Side-chain changes in a nanobody designed against a class IV aminotransferase

A serine on a helix near the C-terminus is the focal point of this site on a class IV aminotransferase from Actinomycetota. A glycine one turn earlier leaves the helix surface open, and charged side chains lie around both. All structures and outcomes described here are computed, and none has been tested by experiment.

Target sequence: MLPRTEIDGHAPSAAEVLPAALVNYGHVTVMQVRDRAVRGLDLHLSRLDAANRELFGSGLDGERVRDHIRHALGDTADATVRVTVFRGAESDDVSVMVTVRPPEEAARTPQKLRSVVYLRPVPHIKHTGTFAQIHYGRAAEREGFDDALLVDHEGVVSEAGIANVLCHDGDTFVWPDAPALPGITMRLLDRAGLGARRRTVRLADLPSFAAVFVTNSRGVSPVGRVDDRTVPQNPEIAERLVGLYESIPWDPL

Starting nanobody sequence: EVQLVESGGGLVQPGGSLRLSCAASGRKSKIRGIAWYRQAPGKGRELVAGIFSKKFIFYADSVKGRFTISRDNAKNTLYLQMNSLRPEDTAVYYCAAIPKRKRKDGKRYRYRRHYWGQGTLVTVSS

Co-folded model of the target and the binder:
Amino acid sequence: MLPRTEIDGHAPSAAEVLPAALVNYGHVTVMQVRDRAVRGLDLHLSRLDAANRELFGSGLDGERVRDHIRHALGDTADATVRVTVFRGAESDDVSVMVTVRPPEEAARTPQKLRSVVYLRPVPHIKHTGTFAQIHYGRAAEREGFDDALLVDHEGVVSEAGIANVLCHDGDTFVWPDAPALPGITMRLLDRAGLGARRRTVRLADLPSFAAVFVTNSRGVSPVGRVDDRTVPQNPEIAERLVGLYESIPWDPL
Amino acid sequence: EVQLVESGGGLVQPGGSLRLSCAASGRKSKIRGIAWYRQAPGKGRELVAGIFSKKFIFYADSVKGRFTISRDNAKNTLYLQMNSLRPEDTAVYYCAAIPKRKRKDGKRYRYRRHYWGQGTLVTVSS
């Protein structure tokens, strides 16, 4: 029965969950599981290890994480898996929480983004300090948008609330050259040969790109609007991006 | 289901050429594309070249200008012509068929695994 949650391979007690509820200091990764496989397993595990070293002073064994994912999945073949790592109240070691939910897919309809002036603290870590992304995401939804677009006070684009932003200038793909989470899908696309360049992307310039997309654990989706401005659609560019994304192999858990 | 069989691997000197073949058999409905991947020792599989549509043929930057992907629809065979080979091209080369995602509920797509061949080893060494 989903959703299902385990901590360190067992159904958690209230005492084991309480530190995560009271203290927003930890890190996460989210992955789509299909036929008990994921895209970018090595990238997920290495990002968890790096974040654990920075936040908690020690590495996180990838095989420990894999074992906990497999146990929490049980016989479930397709799912969304979230791994949350935090320190328990009475331990110098971390707890590895695995939540198994129904599978999710990227929307195929053009997304609408509402800009907000906000930059994530410690943006290279996918940490549990998500109040602002939730707050701005809900505000965007109340206004009929799908997500927030995060910009600095000069209008420089960094990322969306739950995704990286990818542009195409007519010649090449472009990732914003600003502090943001290096998302696993972003890294997978780069590794697969996307050929993207890093460049300052400004909010005002988004409608001048040939296409804009968002990327996250669900996949890739086109962007059709930012604030009150329409963003161009390019089916040929979108077909190239989707084709490359679908070419990324699935790694067995 | 789709079955793929690679051939044409071998030992070759730097600067040499090889032509890999991938014979495909079985049902081909719902295939987005067919492609060559490679896996060097200690590394993950990487996309080398792929035919994803009439309008989209992909080459990794490391092989552009040296490798050419083609297919013979009458023989149901995918080819990879590899010229100007370098030691860093040494890998097991795999042919793969990449299925189209299946629609699950009109708004989402369901994952389908790649179909893989057994691989053929290419060694570039003097």

Residues are numbered sequentially along each chain, without an antibody numbering scheme. In the starting design, the target serine, Ser247, touches binder Phe52 and Ile98, and its backbone forms hydrogen bonds with binder Tyr37 and His114. Each trial is compared with the reference, meaning the best design up to that point.

Trial 1 makes the change Y111V in CDR3, and predicted binding is weaker. Tyr111 lies against target Arg34 and Trp250, whereas the valine variant cannot be placed reliably. A short, branched side chain may suit this loop poorly, although that does not establish a need for the ring.

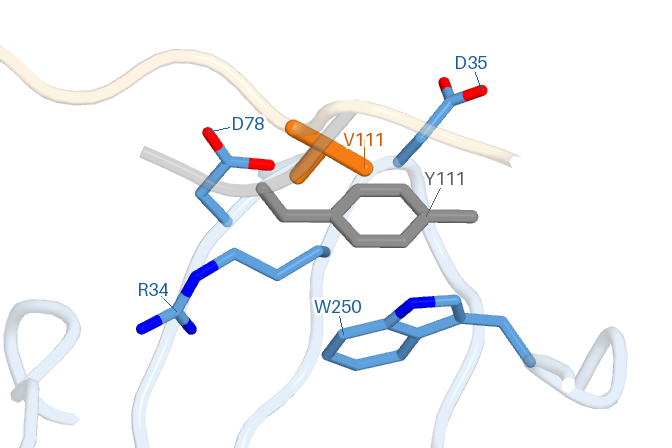
Y111V is overlaid on the earlier pose, with the old side chain in gray, the new one in orange and target Arg34, Asp35, Asp78 and Trp250 in blue. Only one of the repeated predictions is pictured each time, with dashes for its possible hydrogen bonds; the text counts only contacts that most of the models share.

In trial 2, G106W in CDR3 comes out behind in the prediction. Gly106 has no consistent target contact, and the variant has no dependable binding mode. Contacts do not explain the result, but the loop may need glycine's backbone freedom.

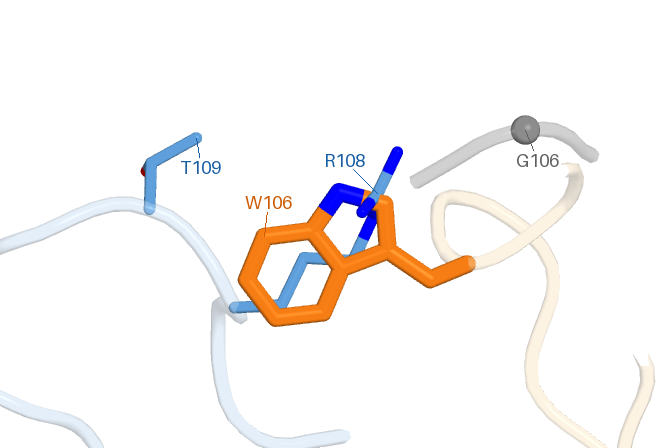
G106W is overlaid on the earlier pose near target Arg108 and Thr109.

Trial 3, F56Q in CDR2, is disfavored by the calculation. Phe56 rests against target Arg240, and with glutamine the binder's placement is uncertain. An aromatic face can cover an arginine side chain in a way that a flexible amide probably cannot.

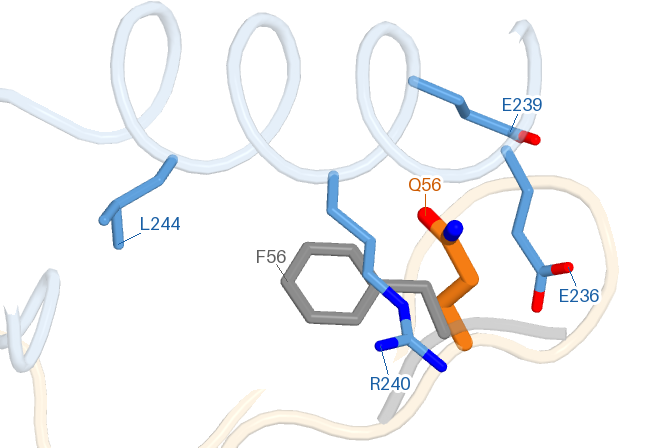
F56Q is overlaid on the earlier pose beside target Glu236, Glu239, Arg240 and Leu244.

Trial 4 combines R101Y and R108D in CDR3, and predicted affinity is lower. In the reference, binder Arg101 forms a salt bridge with target Glu246, and binder Arg108 touches target Glu105. The variant has no reliable pose. Removing positive charge near these glutamates is a plausible cost, but the two changes cannot be separated.

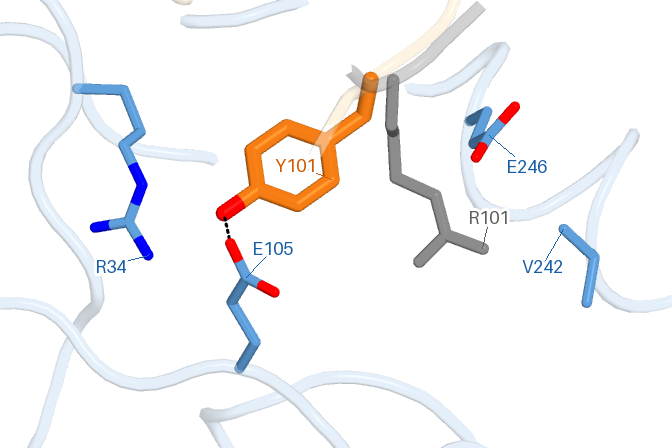
R101Y is shown with target Arg34, Glu105, Val242 and Glu246.

With R112Y in CDR3, trial 5 gives much stronger predicted binding. Arg112 has no steady partner, whereas Tyr112 lies against target Arg34, so a ring suited to arginine replaces a charge that may repel it. Binder Arg113 gains a hydrogen bond to the backbone of target Asp35, and binder His114 settles against Ser247, although the Arg101 salt bridge is lost. This variant becomes the reference.

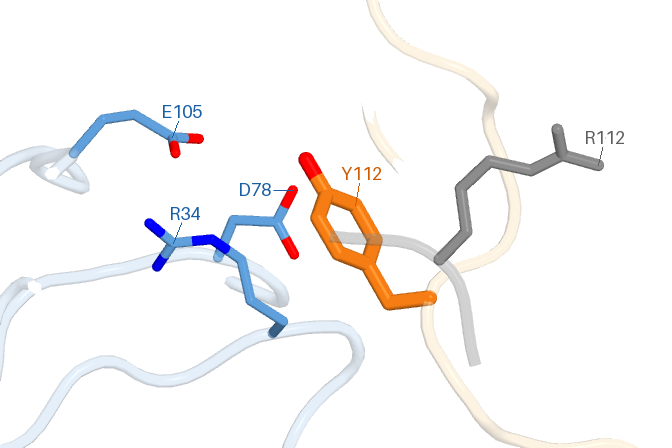
R112Y is shown with target Arg34, Asp78 and Glu105.

Trial 6 pairs F56L in CDR2 with R108N in CDR3 and comes out behind in the prediction. Leu56 keeps the contact with target Arg240 and adds Glu239, while Asn108 forms a hydrogen bond with target Glu105, which the arginine only grazes. These contacts do not explain the decline, and neither change can be blamed alone.

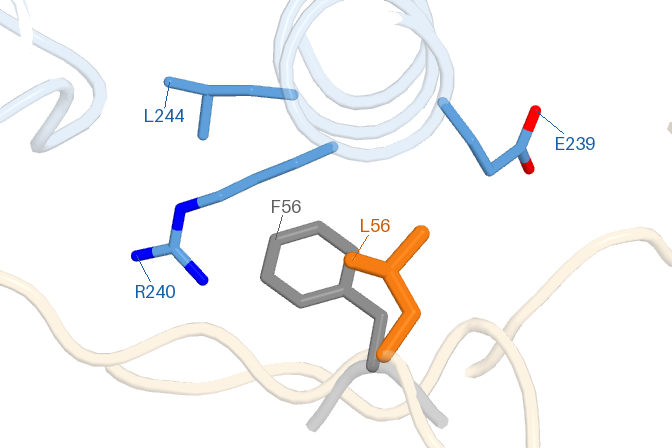
F56L is shown with target Glu239, Arg240 and Leu244.

Trial 7 introduces R32H in CDR1, and predicted affinity is far lower. Arg32 lies along target Glu246 and forms a salt bridge with it, while the histidine variant finds no convincing placement. Shorter, polar and mostly uncharged, histidine may give up the ion pair without offering enough nonpolar surface in return.

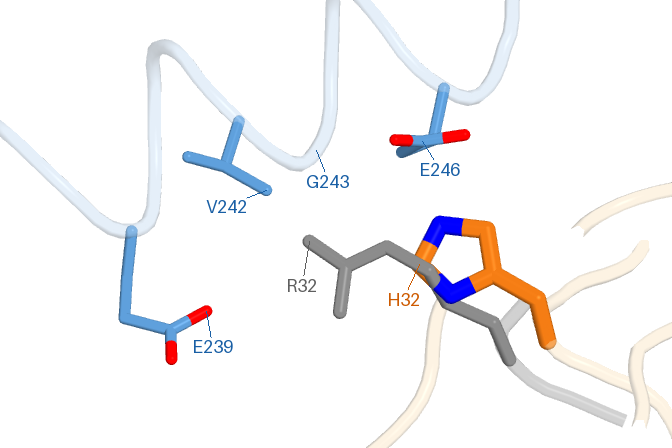
R32H is shown with target Glu239, Val242, Gly243 and Glu246.

In trial 8, F52L in CDR2 is favored by the calculation. Phe52 contacts target Ser247, whereas Leu52 sits over Gly243. The binder shifts, bringing its framework Leu47 against target Ala192 and Ser247. Because glycine has no side chain, the smaller leucine may allow a closer fit to the helix while keeping the contact nonpolar. F52L joins R112Y in the reference.

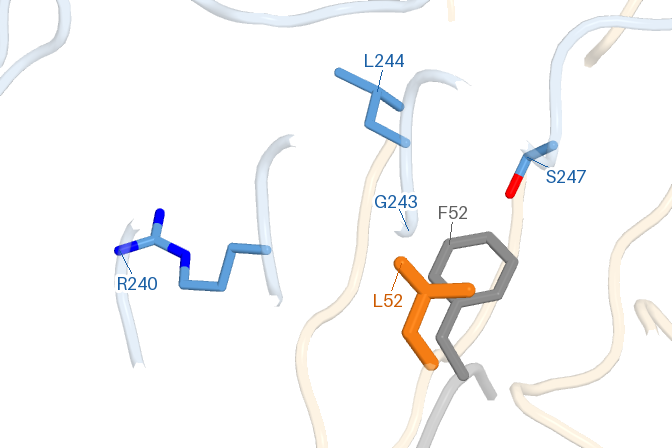
F52L is shown with target Arg240, Gly243, Leu244 and Ser247.

Trial 9, Y111P in CDR3, leaves predicted binding essentially unchanged. Proline keeps the tyrosine's contacts with target Arg34 and Trp250 but not Asp35, and binder Arg113 loses its salt bridge to that aspartate. The aromatic ring appears dispensable in this background. The change is not carried forward.

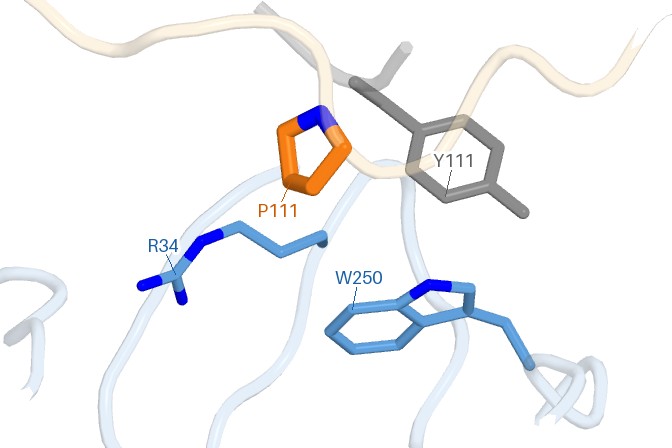
Y111P is shown with target Arg34 and Trp250, with the earlier binder overlaid on the new pose.

Trial 10 combines L52D in CDR2 with Y111P, and predicted binding is much weaker. Asp52 loses the leucine's contact with target Gly243, and Pro111 keeps none of the tyrosine's contacts. Since Y111P alone is neutral, the likely cause is Asp52, by itself or together with the proline. A carboxylate would be costly to bury against an uncharged patch of helix.

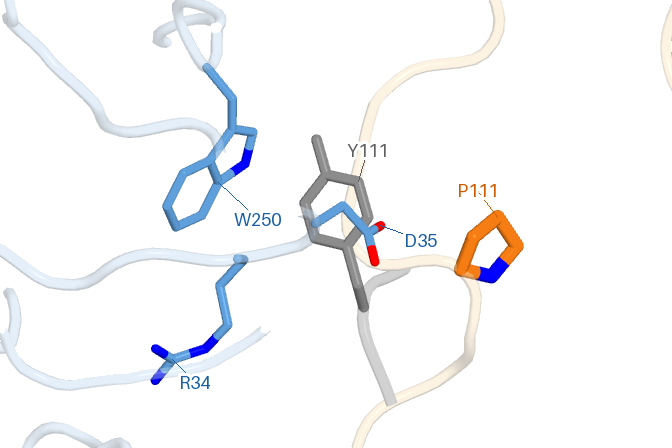
Y111P is shown with target Arg34, Asp35 and Trp250.

In trial 11, H114A in CDR3 comes out far behind in the prediction. His114 only brushes target Glu246 and Ser247 in the reference, yet with alanine that contact disappears and the binder adopts a different pose. The histidine may help set the binder's orientation despite its light contact.

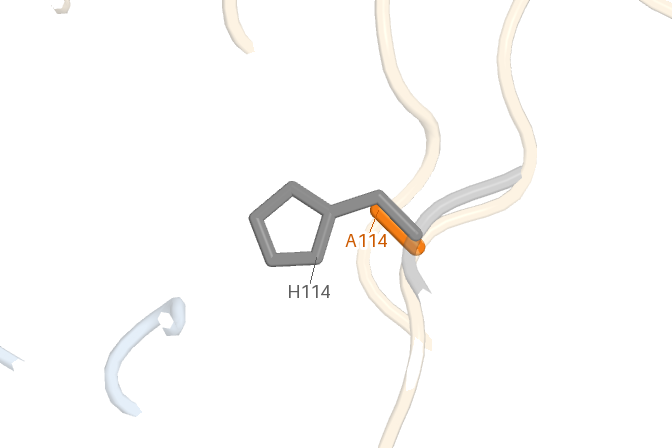
H114A is shown with the earlier binder overlaid on the new pose and no target residue near enough to draw.

Trial 12 places H114I at the same position and is strongly disfavored by the calculation. Ile114 does rest against target Ser247, but the pose shifts and binder Leu47 leaves Ala192 and Ser247. Together with the alanine result, this suggests that histidine's shape or hydrogen-bonding ability matters more than simple bulk.

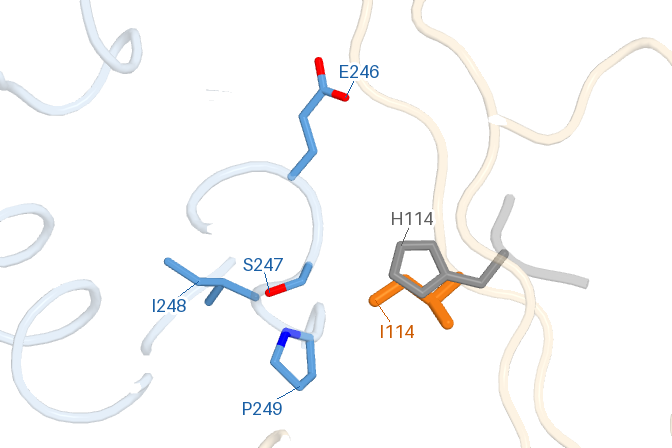
H114I is shown with target Glu246, Ser247, Ile248 and Pro249.

Trial 13 combines R32F in CDR1 with Y111Q in CDR3, and predicted affinity is higher. Phe32 gives up the arginine's salt bridges with target Glu239 and Glu246 and lies across Gly243 and Glu246. Gln111 keeps none of the tyrosine's contacts. As the pose shifts, binder Leu52 reaches target Ser247, Ser53 meets Glu239 and Phe58 meets Gly193, while Leu47 loses contact. A flat ring may suit the open surface at the glycine, but neither change is tested alone. Both enter the reference.

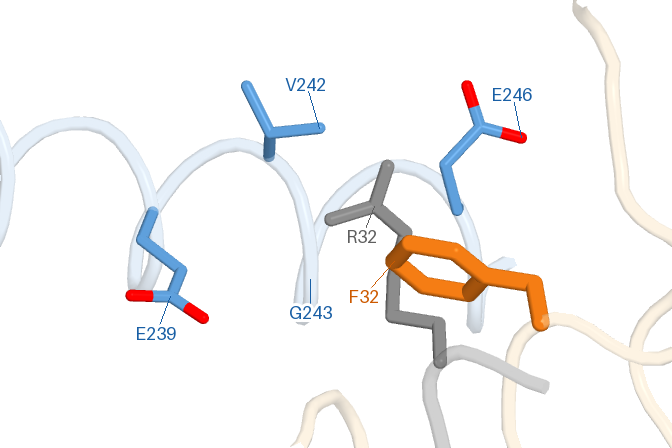
R32F is shown with target Glu239, Val242, Gly243 and Glu246.

With R113F in CDR3, trial 14 gives much weaker predicted binding. Arg113 holds target Asp35 through a salt bridge and a hydrogen bond to its backbone, and also touches Pro252. Phe113 spreads over Asp35, Ala37, Trp250 and Pro252 but can make neither polar interaction. The wider contact apparently fails to make up for leaving the aspartate without its partner.

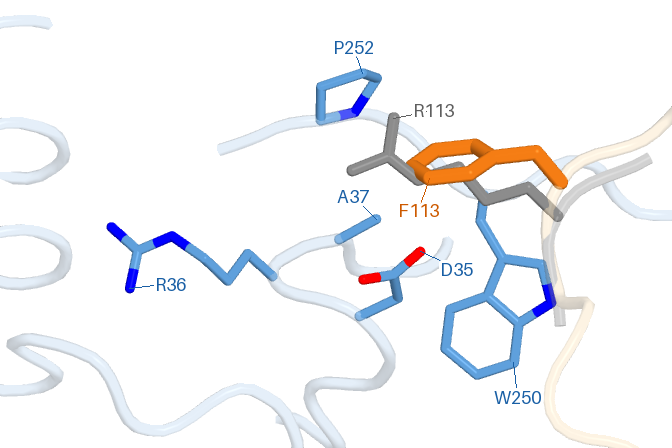
R113F is shown with target Asp35, Arg36, Ala37, Trp250 and Pro252.

Trial 15, K54D in CDR2 with G106D in CDR3, is disfavored by the calculation. Lys54 lightly touches target Glu239, while neither aspartate has a steady contact. The binder shifts, and its Lys55 gains a salt bridge with target Glu236, but Phe32, Leu52 and Ser53 lose their respective contacts with target Glu246, Ser247 and Glu239. Repulsion from the acidic helix or the loss of glycine's flexibility could be responsible.

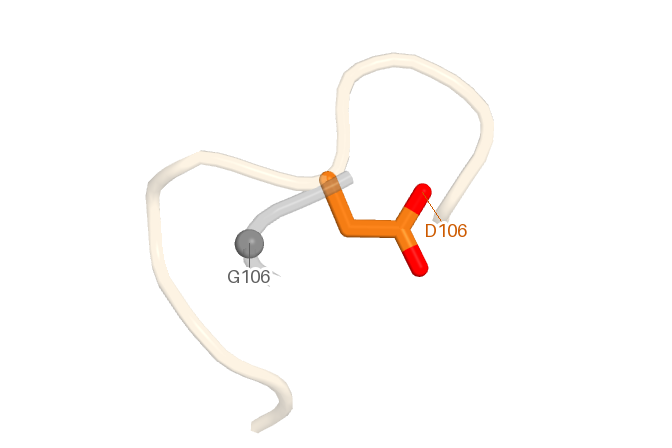
G106D is shown with no target residue close enough to draw.

Trial 16 makes the change G33V in CDR1, and predicted affinity is far lower. Gly33 has no regular target contact, and Val33 just reaches target Gly243 and Ser247. The pose moves, and binder Ile98 loses its hold on Glu246 and Ser247. The added side chain probably takes up room needed for a close approach to the helix.

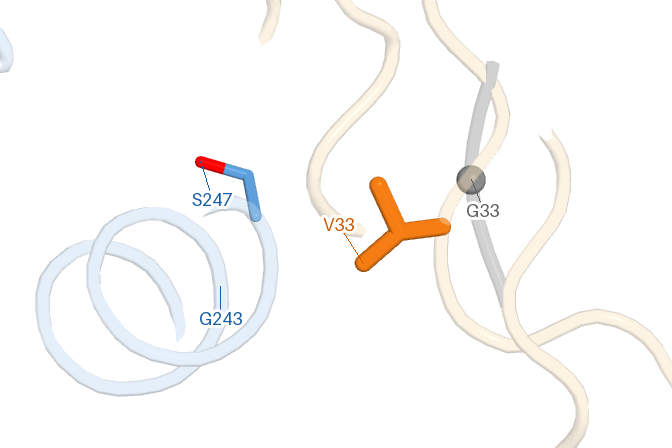
G33V is shown with target Gly243 and Ser247.

In trial 17, K100R in CDR3 comes out level with the reference in the prediction. Neither side chain engages the target consistently, and both carry a positive charge, which fits the neutral result. Lys100 is retained.

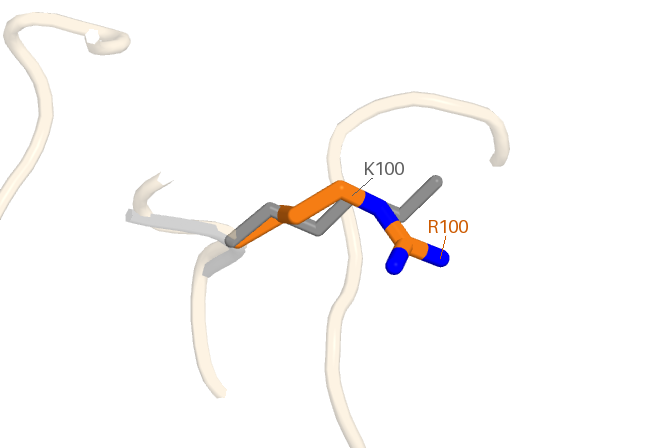
K100R is shown with no target residue within drawing range.

The best design overall is that of trial 13, carrying R32F, F52L, Y111Q and R112Y. Its predicted binding is much stronger than that of the starting design, and its interface is modelled with confidence.

Final nanobody sequence: EVQLVESGGGLVQPGGSLRLSCAASGRKSKIFGIAWYRQAPGKGRELVAGILSKKFIFYADSVKGRFTISRDNAKNTLYLQMNSLRPEDTAVYYCAAIPKRKRKDGKRYRQYRHYWGQGTLVTVSS

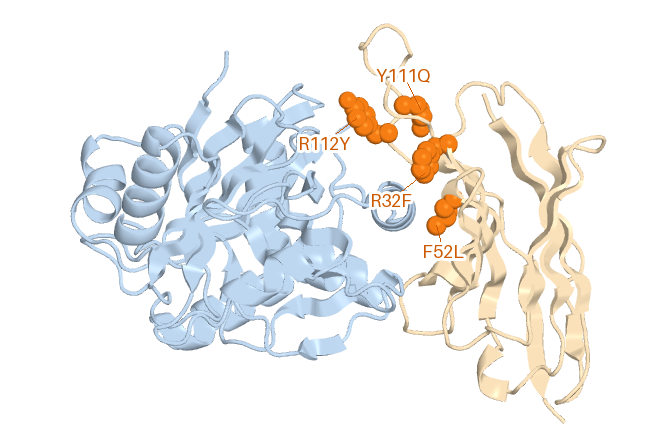
The final complex has the target in pale blue, the binder in pale orange and the side chains that differ from the start as orange spheres.

The predictions favor a binder that covers the target helix around Gly243 and Ser247 with nonpolar side chains: Leu52, Ile98 and Phe32, the last supported only in combination with Gln111. Alongside them, binder Phe56 covers target Arg240 and Phe58 covers Gly193 and Leu244, while framework Tyr37 and Trp116 meet target Pro249. In CDR3, the calculation prefers tyrosine at 112 against target Arg34, arginine at 113 to pair with Asp35, and histidine at 114, which bonds to the backbone of Glu246. Position 111 is more tolerant, although valine is disfavored in the starting background.

The predictions argue against histidine at binder position 32, added bulk at Gly33 or Gly106, an amide at 56 and nonpolar replacements for Arg113 or His114. Every variant that introduces an aspartate also falls behind, though always with a second change present. Extra contacts alone are a poor guide at this site, where the predictions appear to favor a close nonpolar fit to the helix with the polar partners of Asp35 and the Glu246 backbone left in place.